# A helical minibinder against the ribonuclease P protein component

The starting design is a 68-residue minibinder whose two helices lie against the ribonuclease P protein component from Alphaproteobacteria.

Target sequence: MTEQALKLARITKRPDYLAVAGTRRKWVTPSFILQAMPGEGDSPPRAGFTVSKKVGKAVIRSRARRRLKEACRAILPQYGQAGWTYVLVGRPSSVEYDFVKMQADMKWALAKLHAGADLNSGKPQKTPQKSYKNRGNA

Starting binder: QLSQKEINKDMAQIAKSYYKDSKKELKKFIKENKGKLGEKKFKKIEQQWINFIKEYKQDVKTFEKLSQ

Backbone model:
Amino acid sequence: MTEQALKLARITKRPDYLAVAGTRRKWVTPSFILQAMPGEGDSPPRAGFTVSKKVGKAVIRSRARRRLKEACRAILPQYGQAGWTYVLVGRPSSVEYDFVKMQADMKWALAKLHAGADLNSGKPQKTPQKSYKNRGNA
Amino acid sequence: QLSQKEINKDMAQIAKSYYKDSKKELKKFIKENKGKLGEKKFKKIEQQWINFIKEYKQDVKTFEKLSQ
Repeated sequence: MTEQALKLARITKRPDYLAVAGTRRKWVTPSFILQAMPGEGDSPPRAGFTVSKKVGKAVIRSRARRRLKEACRAILPQYGQAGWTYVLVGRPSSVEYDFVKMQADMKWALAKLHAGADLNSGKPQKTPQKSYKNRGNA
Repeated sequence: QLSQKEINKDMAQIAKSYYKDSKKELKKFIKENKGKLGEKKFKKIEQQWINFIKEYKQDVKTFEKLSQ
């Protein structure tokens, strides 16, 4: 029996993205939104990535997607839950946000969502950073 | 997979970083906005920051304890 699953599987099909969004389980960070769908079993965690055209031009969206994928590949094999499915939604700051902070925010978001935080939230938790122009570098 | 103790150790370190950054953000907010926002709005935002800083400080203590 292998010690742990080190692979990160991908989702690509629209129904999978819709199923994850439909849980309404999400955590907002300065540089991405993490959506999660609970699951059972020993299969590797699955991840999908979406970056809307609102984020920028094609080269900008590609950079954001790559940075989210790279952070996800570094974090989800160890911090993700087997059988769970995640979607990372890019934000404008995904492109330039400090990568080490992005990884830390991902760990924090995963721990919170796995503990059931924000089960009923469709809105970000208010913070002083969110109540004026600067969204903070948490 | 990480053990719960290892996760709690990481969470403690992340909470420390959020605490430090939140204190920096409060200082920046005061410097940039004191006397420029209405007094009531300034005090409300300042108090929200103070409350969040207290929460992160408690998170550090909590996760450090859980990580032993």

The binder's Met11, Ile14, Ala15 and Tyr18 on helix 1, with Asp59 and Phe63 on helix 2, surround target Trp108. Binder Leu2, Ile7 and Asp10 meet target Tyr79, while binder Trp49 and Phe52 reach the target's C-terminal loop. All structures and binding changes here are computed predictions, unconfirmed by measurement.

## The helical face and the C-terminal loop

If A15G is made, binding is predicted to be better. Binder Ala15 rests against target Trp108, whereas glycine only grazes it. The binder resettles: its Tyr56 reaches Trp108, Asp59 pairs with target Lys112, and the Leu2 backbone hydrogen-bonds to target Gln78, although Met11 leaves Trp108 and Gln1 loses a hydrogen bond. Removing the methyl may make room for this seating. This becomes the working design.

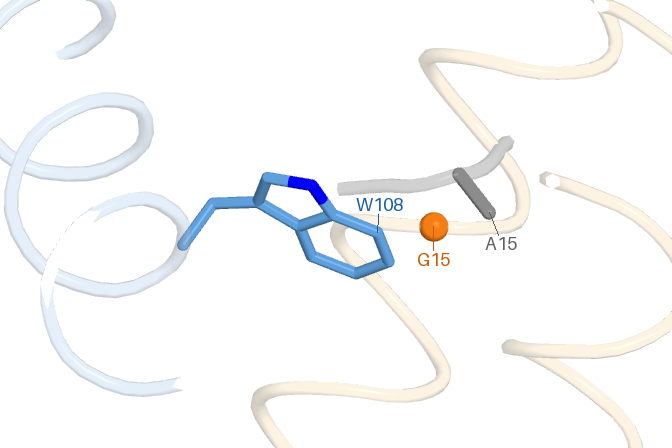
A15G beside target Trp108, with the old side chain gray, the new one orange and target residues blue. Throughout, dashed lines are the polar contacts of just the one model drawn; the text goes by what most predictions agree on, which may be fewer bonds.

Predicted affinity for the I14F variant goes down sharply. Binder Ile14 fits among target Ala104, Lys107 and Trp108. Phenylalanine yields no reliable bound structure, so I can only suspect that the ring is too bulky.

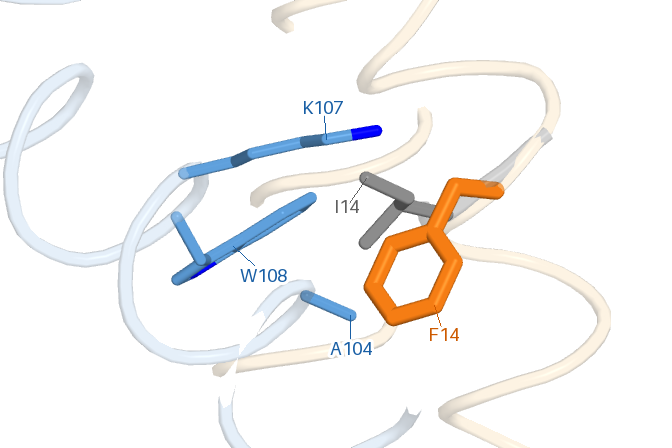
I14F with target Ala104, Lys107 and Trp108.

The way I see it, F52E is a non-event for predicted binding. In the working design, binder Phe52 merely brushes target Tyr132; glutamate meets target Pro124 as the binder shifts. Neither contact seems decisive, and Phe52 stays.

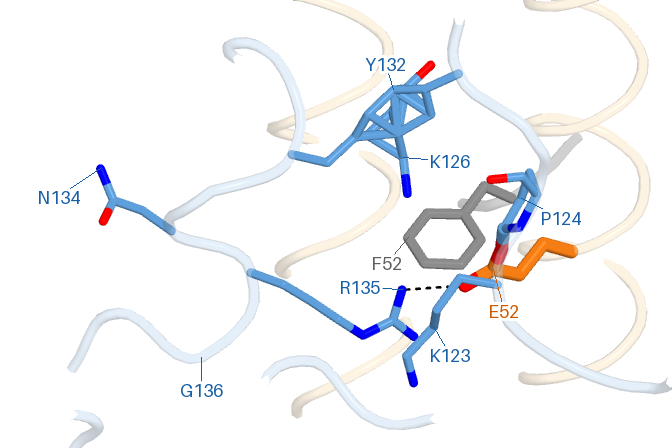
F52E near target Pro124, Lys126 and Tyr132.

The I14N/Y18F variant is expected to bind far worse. The edits put a polar amide in Ile14's nonpolar niche and remove the hydroxyl with which binder Tyr18 can bond to target Asp105. Either could hurt, but no dependable structure emerges and the trial cannot separate them.

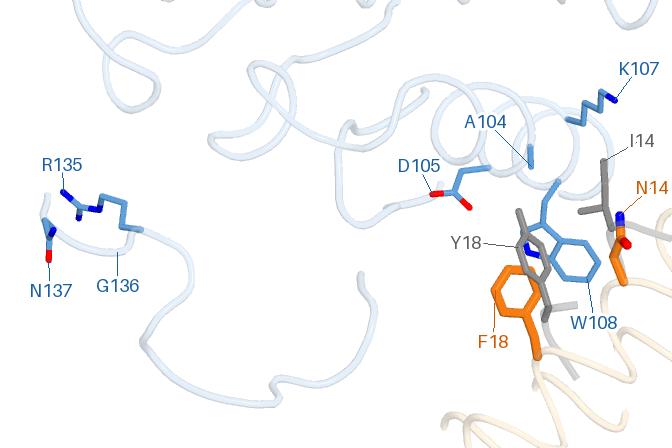
I14N/Y18F with target Ala104, Asp105, Lys107 and Trp108.

## Around target Tyr79 and Trp108

If L2F is made, modelled binding is poorer. Binder Leu2 lies against target Gln78 and Tyr79, while phenylalanine hardly reaches either. The shifted binder gains contacts through Met11 and Trp49, apparently without making up the loss.

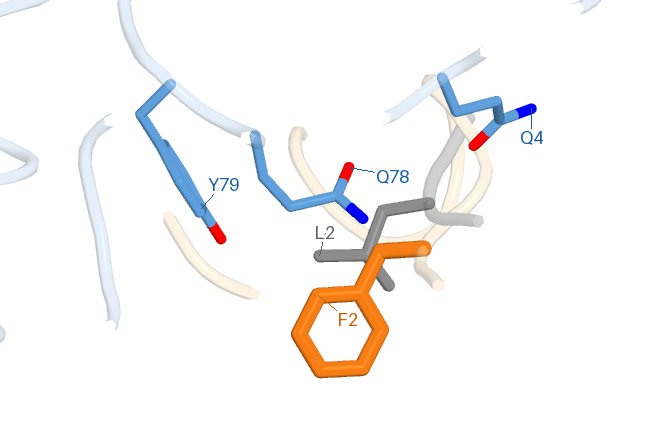
L2F with target Gln78 and Tyr79.

Predicted affinity for the L2F/Y18F variant drops steeply. This time binder Phe2 keeps leucine's contacts. Binder Phe18 still touches target Trp108 but cannot hydrogen-bond to Asp105. Since L2F alone costs less, I infer that the tyrosine hydroxyl matters.

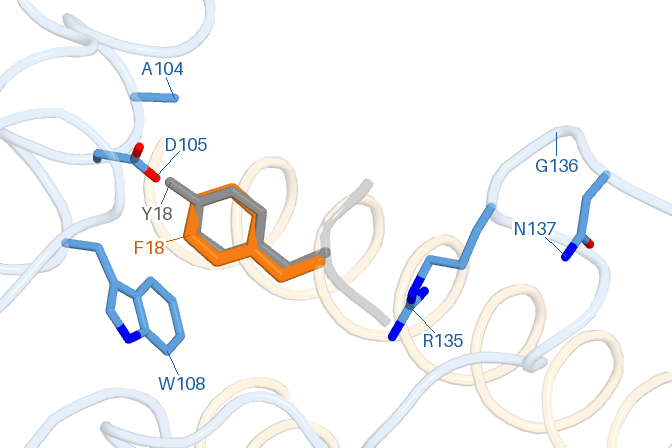
Y18F with target Ala104, Asp105 and Trp108.

As I read it, D10S is a loss for predicted binding. Binder Asp10 hydrogen-bonds to target Tyr79 and forms a salt bridge with Lys107. Serine, short and neutral, keeps neither interaction, and the binder's backbone bond to target Gln78 also goes.

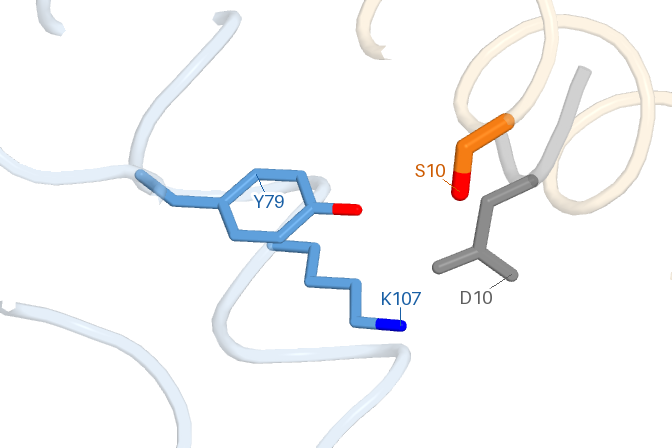
D10S with target Tyr79 and Lys107.

The F63I variant binds much worse, by prediction. Binder Phe63 spans target Trp108 and Ala111; isoleucine retains only Trp108, and the binder moves. Hydrophobicity without the ring's reach seems insufficient.

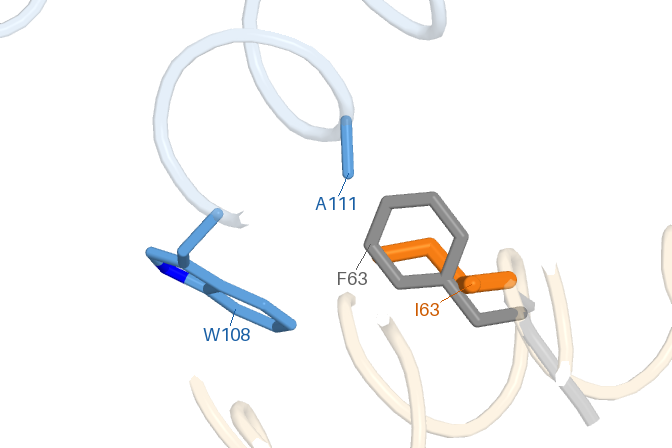
F63I with target Trp108 and Ala111, the old binder laid onto the new pose.

If I7H is made, binding is expected to be far poorer. Histidine touches target Tyr79 just as binder Ile7 does, but the binder shifts and its Leu2 lets go of target Gln78, hydrogen bond included. A flat, polar ring may seat this corner less well than an aliphatic group.

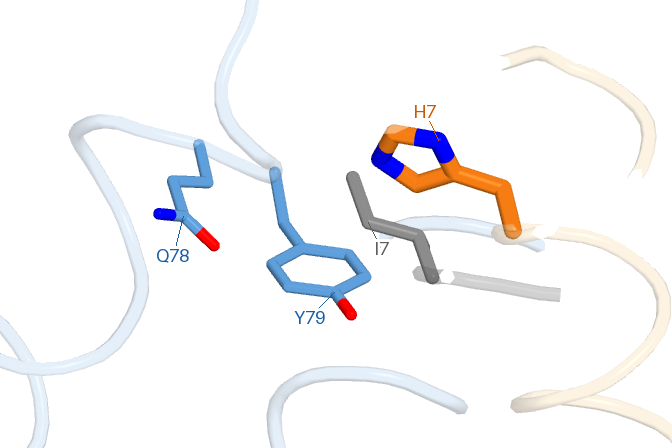
I7H with target Gln78 and Tyr79.

Predicted affinity for the M11L variant goes up. Binder Met11 touches target Tyr79, Lys107 and Ala111; leucine trades Tyr79 for Trp108 and keeps the others. Its compact, less flexible side chain plausibly fits better beside the indole. M11L joins the working design.

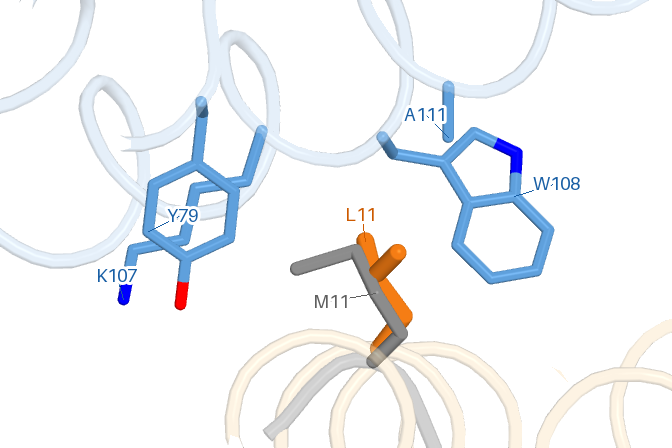
M11L with target Tyr79, Lys107, Trp108 and Ala111.

## The edges of the interface

The way I see it, L2I/E55W is a gain for predicted binding. Binder Ile2 still lies against target Gln78 and Tyr79, without the backbone hydrogen bond. Binder Glu55 only skims target Gln125, whereas tryptophan leans on Lys123 and Pro124. In the shifted complex, binder Tyr18 reaches target Thr127, and binder Phe52 exchanges Thr127 for Pro124 and Lys126. Both edits are carried forward, though this trial alone credits neither.

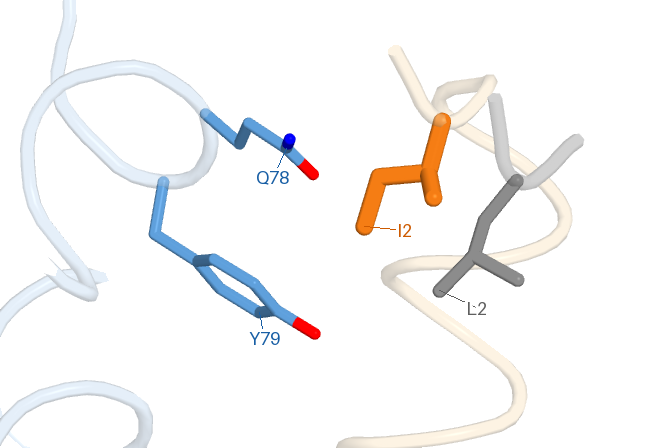
L2I with target Gln78 and Tyr79.

The W55E variant, which restores the glutamate, is expected to bind worse. Position 55 loses its hold on target Lys123 and Pro124, and binder Tyr18, Glu25 and Phe52 each lose a loop contact. This isolates a contribution from tryptophan, whose broad face presumably suits the proline ring and lysine's aliphatic stem. Trp55 stays.

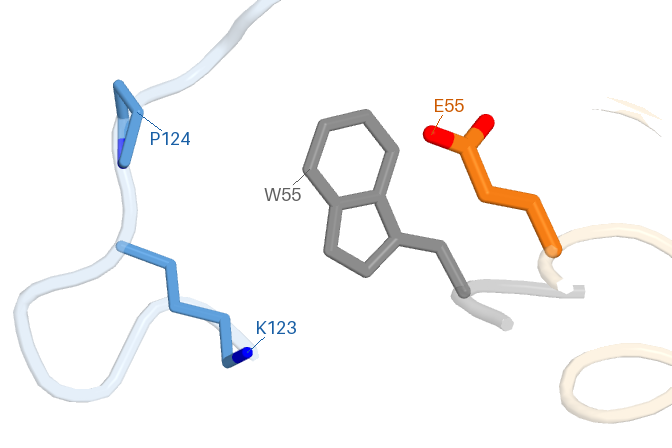
W55E with target Lys123 and Pro124.

If I2L is made, predicted binding is comparable. Leucine recovers the backbone bond to target Gln78 with no evident benefit, so the paired edit's gain appears to come from E55W. The working design keeps Ile2.

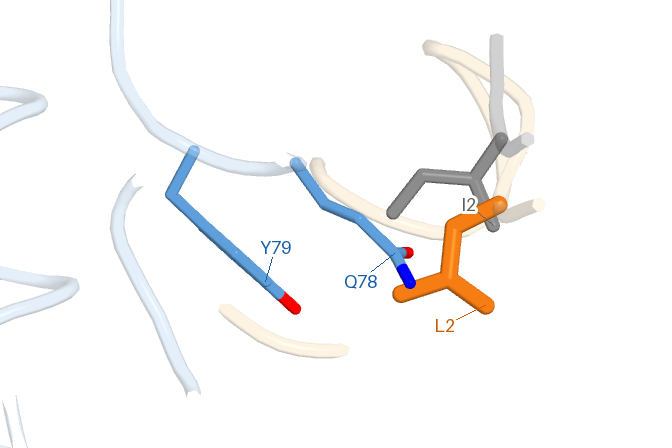
I2L with target Gln78 and Tyr79.

## Target Trp108 and its charged neighbours

Predicted affinity for the F63P variant falls a long way. Binder Phe63 now touches target Trp108, Ala111 and Leu119, while proline holds none of them and probably disturbs helix 2. Binder Leu66 moves onto target Trp108 and Lys112, apparently to little avail.

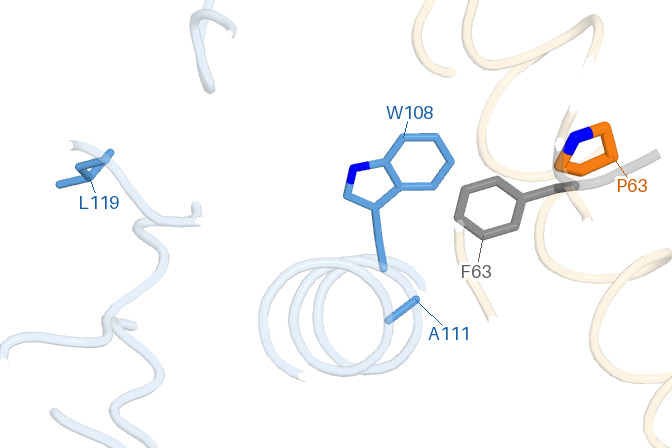
F63P with target Trp108, Ala111 and Leu119.

To my eye, D10E/E32P is a non-event for computed binding. Binder Glu10 preserves the hydrogen bond to target Tyr79 and the salt bridge to Lys107, suggesting that either carboxylate serves. Binder position 32 has no lasting target contact before or after, while binder Asp21 gains a salt bridge to target Lys130. Neither edit is kept.

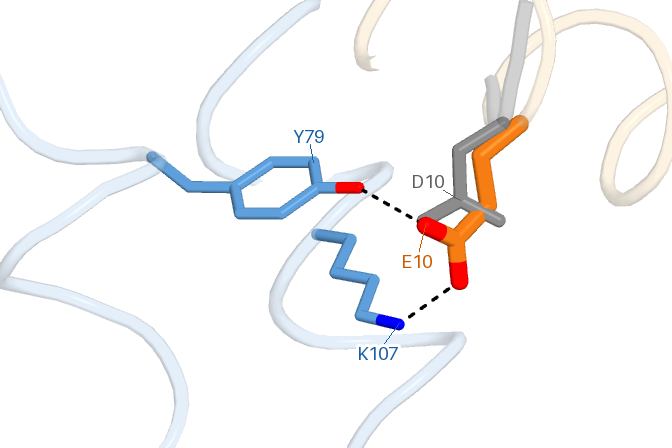
D10E with target Tyr79 and Lys107.

The D59L variant is predicted to bind far worse. Leucine keeps binder Asp59's contact with target Trp108 and adds Leu119, but forfeits the salt bridge to Lys112. The binder shifts, its Phe63 leaves target Ala111, and its Lys44 comes near the like-charged target Lys126. The charge pair may help hold helix 2 in register.

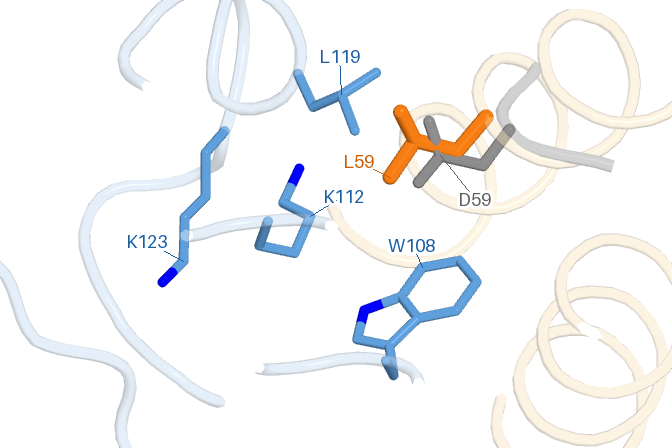
D59L with target Trp108, Lys112 and Leu119.

If Y18K is made, binding is expected to be much poorer. Lysine replaces binder Tyr18's hydrogen bond to target Asp105 with a salt bridge and still touches Trp108, but loses Thr127. Binder Trp55 also slips off target Pro124. Complementary charge seems a poor substitute for a ring and hydroxyl together.

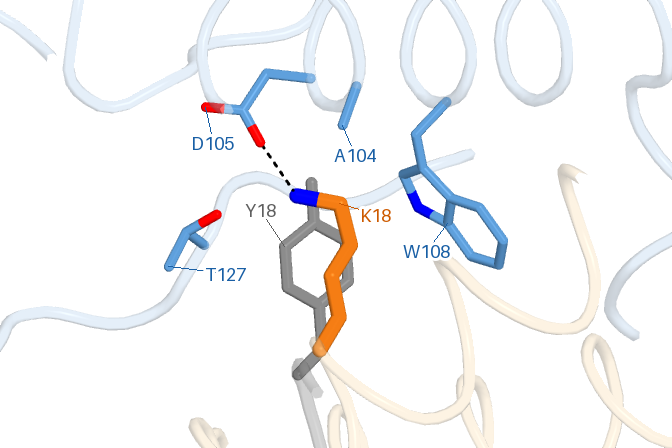
Y18K with target Asp105, Trp108 and Thr127.

## The whole interface

The best design is L2I/M11L/A15G/E55W. It has a confidently modelled interface and is predicted to bind far better than the start.

Final binder: QISQKEINKDLAQIGKSYYKDSKKELKKFIKENKGKLGEKKFKKIEQQWINFIKWYKQDVKTFEKLSQ

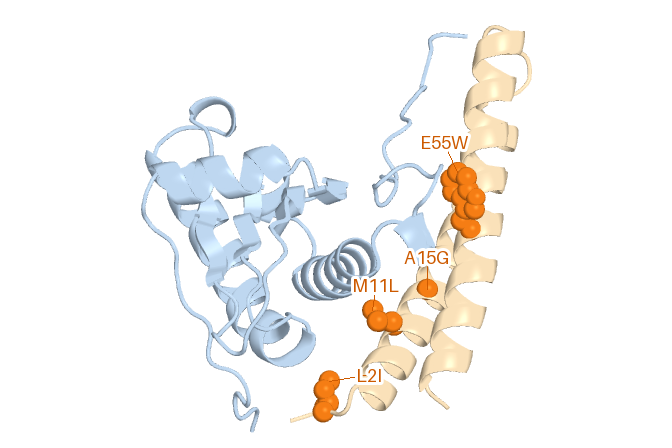
The final complex, with the target pale blue, the binder pale orange and side chains that differ from the start as orange spheres.

The predictions favor a closely fitted collar around target Trp108: leucine at binder position 11, isoleucine at 14, glycine at 15 and phenylalanine at 63. Around it they favor polar anchors, with binder Tyr18 bonding to target Asp105, a carboxylate at 10 engaging target Tyr79 and Lys107, and binder Asp59 pairing with target Lys112. At the edges they prefer aliphatic side chains at 2 and 7 against target Tyr79, and tryptophan at 55 against the C-terminal loop. Position 52 appears tolerant, at least before Trp55 is present.

They disfavor rings at binder positions 2, 7 and 14, losing the acid at 10 or 59, replacing Tyr18, and trading the ring at 63 for isoleucine or proline.